Interviewer: The target is an M67 family metallopeptidase from Chloroflexota.

Target sequence: MFSINNEHKQEIISHALEENPNECCGILVGKDGVVDKVRRMTNTAASPYRYDMDPSELMNILDSEYENSENELVAIYHSHTHSEAYPSDTDVRLAPTSFFPDAFYILVSLLDKDNPDVRSFRIEDGIVKEEELGID

Starting minibinder: NRKMKFIVMVQPQDGGLASVLALLKRDGEVLVVRVPIDLDNVDPEKTAQKVVDRVAKEAGLSSPEDLKILAKMKEEVIKFLNSLSWENLKGYFQ

Predicted structure:
Amino acid sequence: MFSINNEHKQEIISHALEENPNECCGILVGKDGVVDKVRRMTNTAASPYRYDMDPSELMNILDSEYENSENELVAIYHSHTHSEAYPSDTDVRLAPTSFFPDAFYILVSLLDKDNPDVRSFRIEDGIVKEEELGID
Amino acid sequence: NRKMKFIVMVQPQDGGLASVLALLKRDGEVLVVRVPIDLDNVDPEKTAQKVVDRVAKEAGLSSPEDLKILAKMKEEVIKFLNSLSWENLKGYFQ
Repeated sequence: MFSINNEHKQEIISHALEENPNECCGILVGKDGVVDKVRRMTNTAASPYRYDMDPSELMNILDSEYENSENELVAIYHSHTHSEAYPSDTDVRLAPTSFFPDAFYILVSLLDKDNPDVRSFRIEDGIVKEEELGID
Repeated sequence: NRKMKFIVMVQPQDGGLASVLALLKRDGEVLVVRVPIDLDNVDPEKTAQKVVDRVAKEAGLSSPEDLKILAKMKEEVIKFLNSLSWENLKGYFQ
């Protein structure tokens, strides 16, 4: 089970709406699987259909979060501007190319911009398993 | 104790190539090491050795303690590269 609070959820949604029509991306950081912060990142693809995280930006965020709070990466999020909140084939293929084997993946769908859908997943060995997303 | 944190990734390159990207932070600076990988003949051991050799050279790591860190880094890079489906990635990167 994976939990965030309503403020974290609203921050992710706000980020997605602000970047629309481009996909947004970012990470959630915390300790022992408990989320502390949402950290927005730049989608270097600048595209409504895909996202790319800049590796140097990611490293700087993670280093700063560890130095200041002992936070580590808990989740990676991105938005889908025209599809459901479910990992695409590309999302599944690219998930293992980063060294974050324990990361949760959060998808935000803007199909209904008045009521964005937010879902959470594990992606292991090409297999998508939806995780119940608790809101505290 | 402060611990050197590193991130390792695989990224596509032009022409259907790929590279292993290793990033580590020390003394306020991000060191970026990029090692090409032959998608037709992936060799995790040789690739990981090239990664740690470049890290050692660029970060000036040569002490016995540094060599232990580099050996652990090599093991982690090998494990990471062995965990990937290179057949699937090759189809995506082209």

Designer: All structures and binding effects here are computed, and would need experiments to confirm them.

Interviewer: If the binder's valine 10 goes to threonine and tyrosine 92 to glutamate, does binding suffer?

Designer: No, it's predicted to hold steady. Glu92 keeps tyrosine's packing on the target's Thr90, Arg93 and Leu94, adding a hydrogen bond to Thr90 and a salt bridge to Arg93. Position 10 lets go of target Thr97, whose backbone pairs with binder Val8 instead. Gains and losses may cancel, and the starting design remains the current lead.

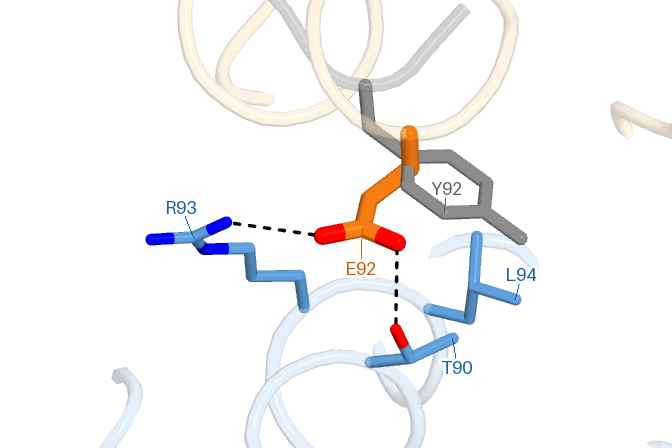
Tyrosine 92 to glutamate, with the old side chain gray, the new one orange, and target Thr90, Arg93 and Leu94 blue. Each close-up shows one of several predicted models, with close polar atoms joined by dashes; the description keeps to bonds found in a majority of the models.

Interviewer: Does lysine 25 to glutamate improve binding, or is it a liability?

Designer: It's a predicted liability. Lysine lies against target Met59, hydrogen-bonds to Asn60 and forms a salt bridge with Asp63. Glutamate would plausibly repel that aspartate, though the mutant can't be placed reliably.

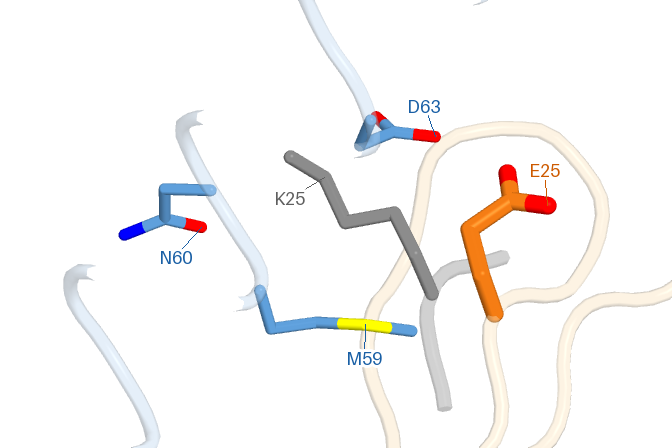
Lysine 25 to glutamate, beside target Met59, Asn60 and Asp63.

Interviewer: What affinity change is expected from phenylalanine 80 to methionine with tyrosine 92 to glutamine?

Designer: A predicted decrease. Phe80 rests on target Thr97 and Phe99, and Tyr92 on the target helix around Arg93. Removing both rings may cost packing, but the new contacts are uncertain.

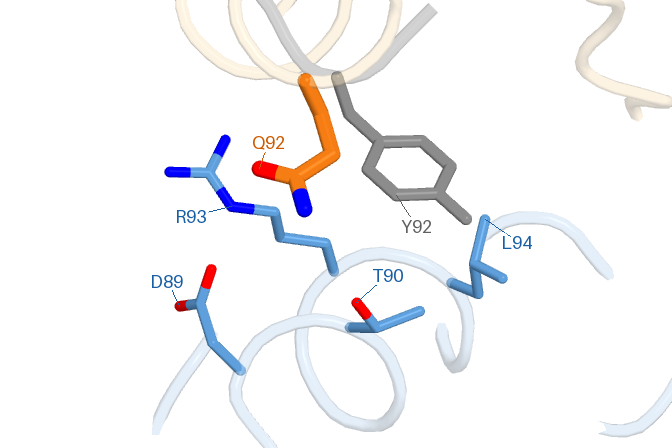
Tyrosine 92 to glutamine, overlaid on the earlier design's pose near target Thr90, Arg93 and Leu94.

Interviewer: Would binding suffer with leucine 23 to lysine and tyrosine 92 to tryptophan?

Designer: Yes, severely, in the prediction. Lysine puts a charge where leucine meets the target's nonpolar Pro55 and Met59, while tryptophan may crowd target Arg93. Without a dependable structure, either could be responsible.

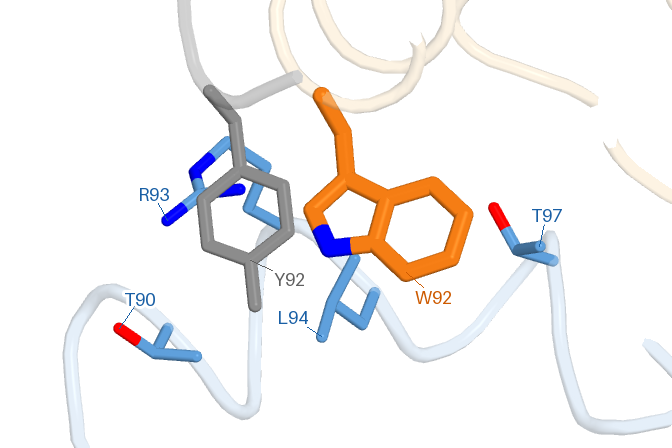
Tyrosine 92 to tryptophan, with target Thr90, Arg93, Leu94 and Thr97.

Interviewer: Is methionine 9 to phenylalanine with leucine 89 to serine an improvement or a liability?

Designer: A large computed liability. Met9 touches target Pro55 and Ser98, and Leu89 touches target Thr97. A rigid ring may fit poorly and serine offers little packing, but how this mutant sits is unclear.

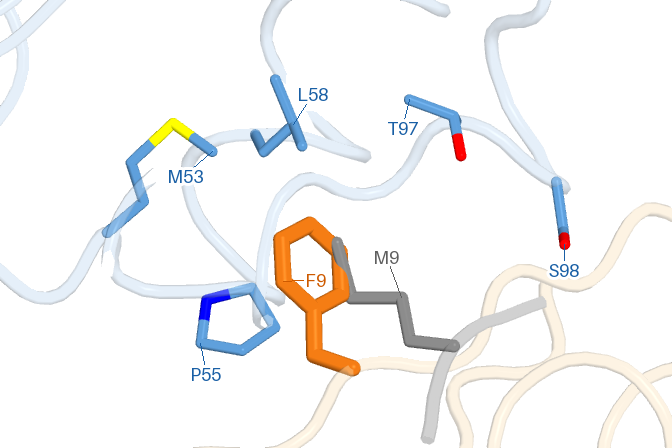
Methionine 9 to phenylalanine, near target Pro55, Leu58 and Ser98.

Interviewer: How should affinity change with valine 30 to histidine?

Designer: It's expected to fall. Valine leans on target Met59, which may suit a larger, polar ring less well. No trustworthy arrangement emerges to check that.

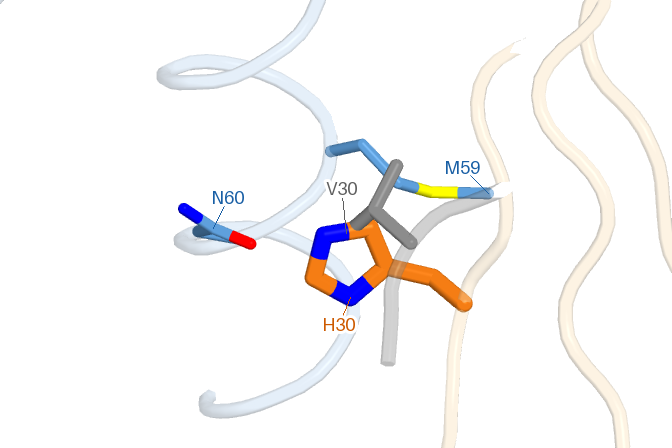
Valine 30 to histidine, beside target Met59 and Asn60.

Interviewer: Would leucine 23 to phenylalanine and lysine 25 to histidine hurt binding?

Designer: Yes, modelled binding weakens. Phenylalanine adds bulk by target Pro55 and Met59, and mostly neutral histidine probably gives up the salt bridge to target Asp63. Their actual placement is unresolved.

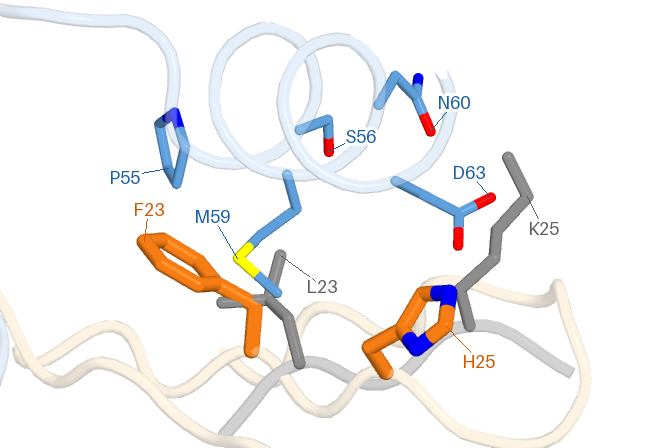
Leucine 23 to phenylalanine and lysine 25 to histidine, with target Pro55, Met59 and Asp63.

Interviewer: Do leucine 84 to isoleucine and asparagine 88 to alanine help or hinder?

Designer: They improve predicted binding, and this becomes the current lead. Leucine's packing on target Pro96 and asparagine's backbone hydrogen bond with target Arg93 both fade to glancing contacts, while binder Lys79 gains packing on target Phe99. That may compensate, but the contacts don't clearly explain the gain.

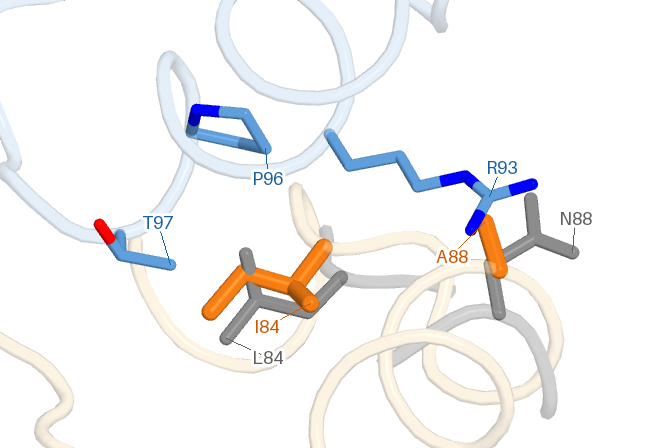
Leucine 84 to isoleucine and asparagine 88 to alanine, near target Arg93, Pro96 and Thr97.

Interviewer: What is the expected affinity change for arginine 26 to lysine?

Designer: A computed increase, so the edit is kept. Neither side chain makes lasting contact with the target from this loop, leaving the reason open.

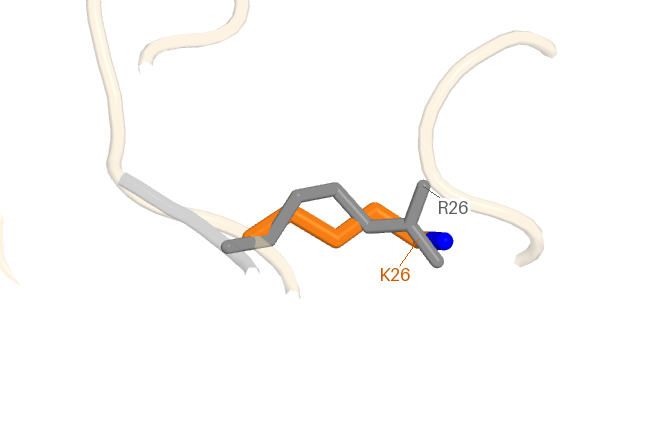
Arginine 26 to lysine, with no target residue close enough to draw.

Interviewer: If serine 19 goes to alanine and phenylalanine 93 to leucine, does binding suffer?

Designer: No, predicted binding improves, and both join the current lead. Position 19 stays off the target, and position 93 loses a faint touch on target Leu94. Elsewhere, binder Arg2 gains a salt bridge to target Asp63, and binder Lys5 to Asp63 and Glu67, while the first strand loses contacts with target Ser98, Phe99 and Phe100. The benefit looks indirect.

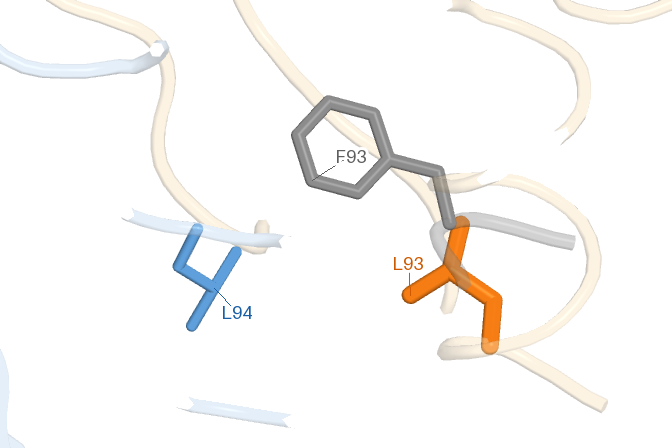
Phenylalanine 93 to leucine, beside target Leu94.

Interviewer: Does proline 12 to alanine improve binding, or is it a liability?

Designer: Neither; it's modelled as neutral and isn't kept. Proline only grazes target Asp52, so there is probably little to lose, although binder Ala22 also slips off target Met59.

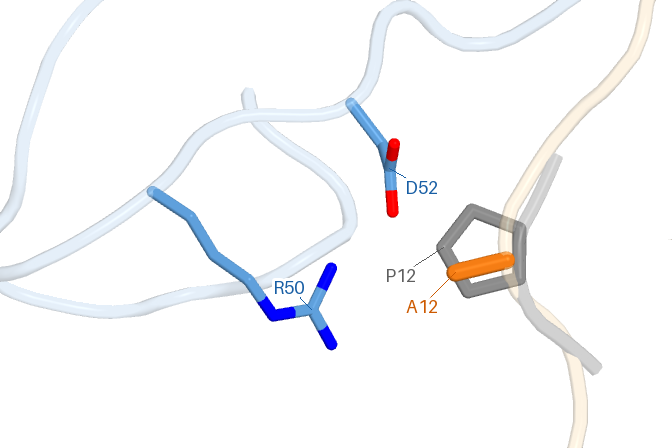
Proline 12 to alanine, near target Arg50 and Asp52.

Interviewer: What should isoleucine 7 to threonine do to affinity?

Designer: Lower it, by the prediction. Isoleucine nestles against target Leu58, Met59 and Phe99, whereas threonine merely brushes Met59, Phe99 and Phe100. A smaller, polar side chain apparently covers this hydrophobic patch poorly.

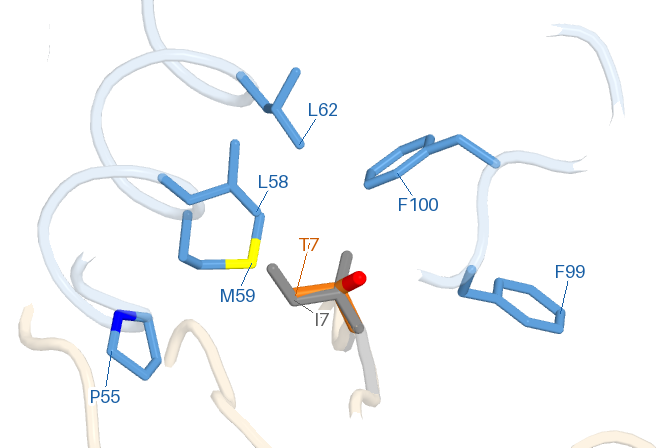
Isoleucine 7 to threonine, among target Leu58, Met59, Phe99 and Phe100.

Interviewer: Would binding suffer with isoleucine 7 to valine and valine 30 to phenylalanine?

Designer: Yes, a large loss is predicted. Val7 still reaches target Leu58 and Met59 but trades Phe99 for Pro55. Phe30 keeps target Met59 but trades Ser56 for Asn60. Binder Leu24 and Val32 lose their packing on that helix, so the ring may prop the sheet away, though neither edit is tested alone.

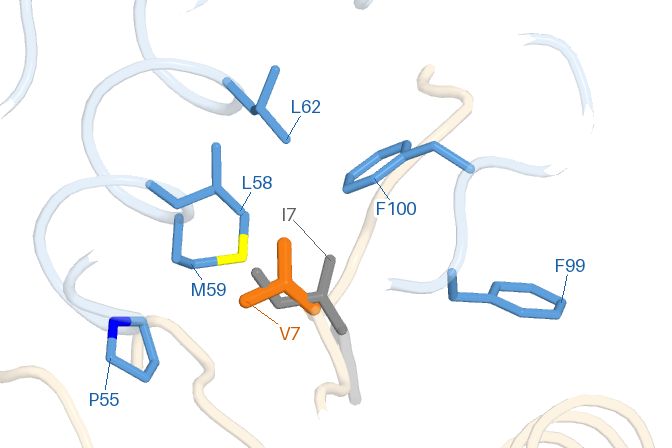
Isoleucine 7 to valine, among target Pro55, Leu58, Met59 and Phe99.

Interviewer: Are phenylalanine 6 to isoleucine and alanine 22 to methionine helpful or harmful?

Designer: Very harmful to computed binding. Position 6 still skims target Met59 and Phe99, and position 22 still meets Pro55 and Met59. But binder Ile7 loses target Leu58, and binder Met9 and Gln11 lose target Pro55. The longer methionine may displace its neighbors.

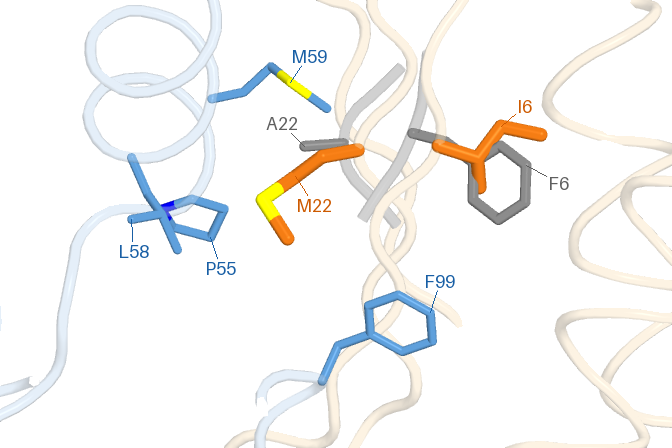
Phenylalanine 6 to isoleucine and alanine 22 to methionine, with target Pro55, Met59 and Phe99.

Interviewer: What affinity change is expected for valine 52 to alanine with phenylalanine 80 to lysine?

Designer: A predicted increase, making this the current lead. Phenylalanine's packing on target Thr97, Ser98 and Phe99 gives way to lysine's hydrogen bonds with the backbone of Pro96 and Ser98, where carbonyls suit an amine. Nearby packing rearranges, bringing binder Met9 onto target Phe99 and binder Ile84 onto target Thr97. Position 52 stays off the target but could contribute indirectly.

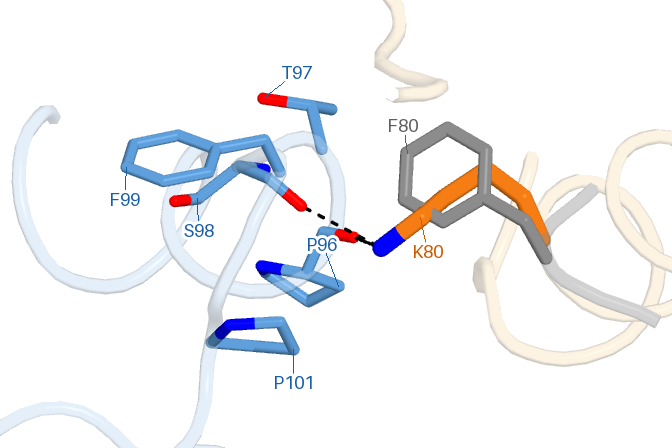
Phenylalanine 80 to lysine, beside target Pro96, Thr97, Ser98 and Phe99.

Interviewer: If valine 10 goes to isoleucine, does binding suffer?

Designer: No, it's computed to hold steady, and valine stays. Both rest on target Thr97 and pair with its backbone, so the extra carbon seems to add nothing.

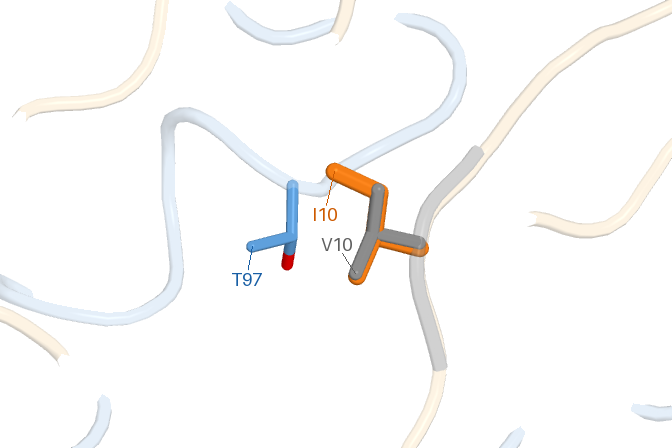
Valine 10 to isoleucine, beside target Thr97.

Interviewer: Do methionine 9 to leucine and lysine 80 to isoleucine improve binding or impair it?

Designer: Neither, in the prediction, so the current lead stands. Leu9 keeps target Pro55 and swaps Phe99 for Pro96. Ile80 loses lysine's hydrogen bonds, and binder Val10 releases target Thr97. Binder Phe6, Val8 and Glu76 gather on target Phe99, perhaps offsetting those losses.

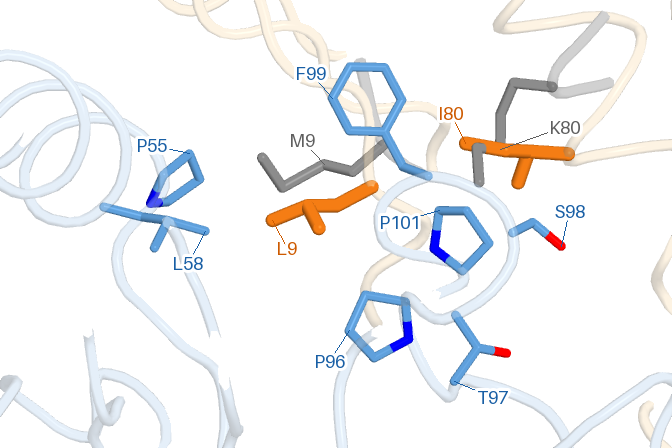
Methionine 9 to leucine and lysine 80 to isoleucine, with target Pro55, Pro96, Ser98 and Phe99.

Interviewer: How should affinity respond to alanine 22 to tryptophan with tyrosine 92 to histidine?

Designer: With a steep predicted drop. Trp22 reaches beyond target Pro55 to Leu58 and Met59, but binder Ile7, Met9 and Gln11 lose their holds on target Leu58, Pro55 and Met53, respectively. His92 keeps target Arg93 and loses Thr90. Crowding at 22 again seems likely, though histidine may share the blame.

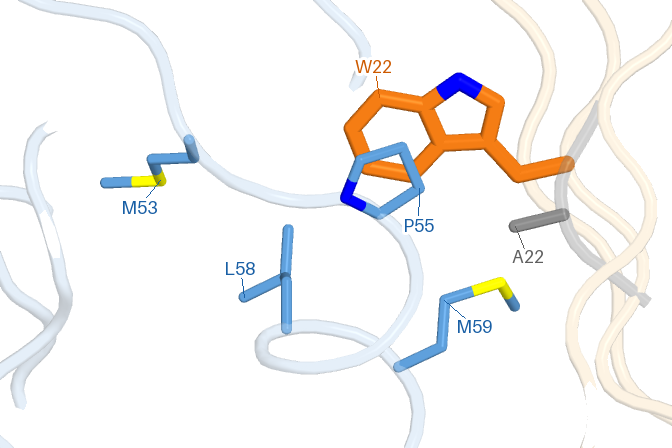
Alanine 22 to tryptophan, among target Met53, Pro55, Leu58 and Met59.

Interviewer: Would lysine 3 to methionine hurt binding?

Designer: No, modelled binding is about the same, and lysine stays. Neither residue engages the target steadily from this loop.

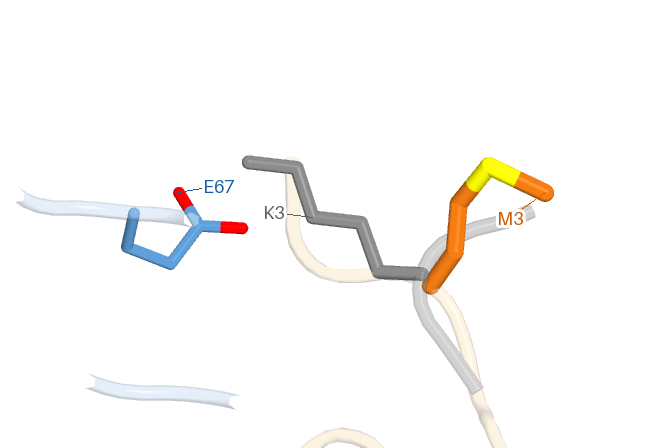
Lysine 3 to methionine, near target Glu67.

Interviewer: Which design comes out best overall?

Designer: The one carrying Ala19, Lys26, Ala52, Lys80, Ile84, Ala88 and Leu93. It is predicted to bind far better than the start, with a confidently modelled interface.

Final sequence: NRKMKFIVMVQPQDGGLAAVLALLKKDGEVLVVRVPIDLDNVDPEKTAQKVADRVAKEAGLSSPEDLKILAKMKEEVIKKLNSISWEALKGYLQ

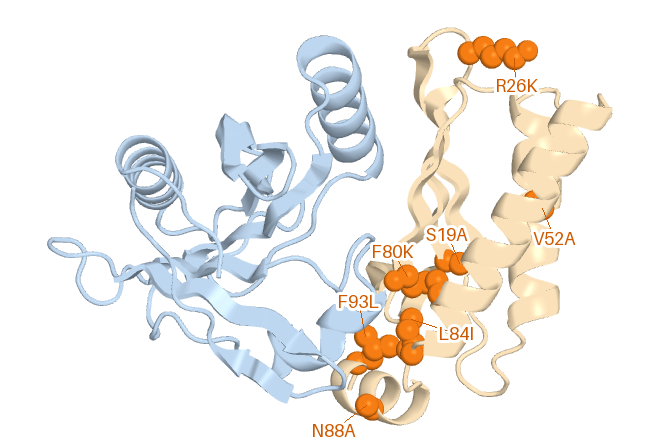
The final complex, with the target pale blue, the binder pale orange and changed side chains as orange spheres.

Interviewer: What does this target want from a binder?

Designer: The predictions favor a sheet of aliphatic side chains over the target's Pro55, Leu58 and Met59. Binder Ile7, Met9, Val20, Ala22, Leu24, Val30 and Val32 supply it, with the second strand now using different residues than at the start. Beside that patch, they favor positive charge, such as binder Lys5 facing target Asp63 and Glu67.

Along the target's Pro96 to Ser98, the favored design uses valine at 10 for backbone pairing, where isoleucine also serves, Ile84 for packing, and Lys80 for hydrogen bonds that other packing may be able to replace. Binder Leu89 and Tyr92 cover target Arg93.

The predictions disfavor an acid near target Asp63 and polar replacements at binder positions 7 and 30. Bulk at 22 or 30 also looks risky, although that evidence comes mostly from paired edits: a larger side chain can keep its own contacts while its neighbors lose theirs.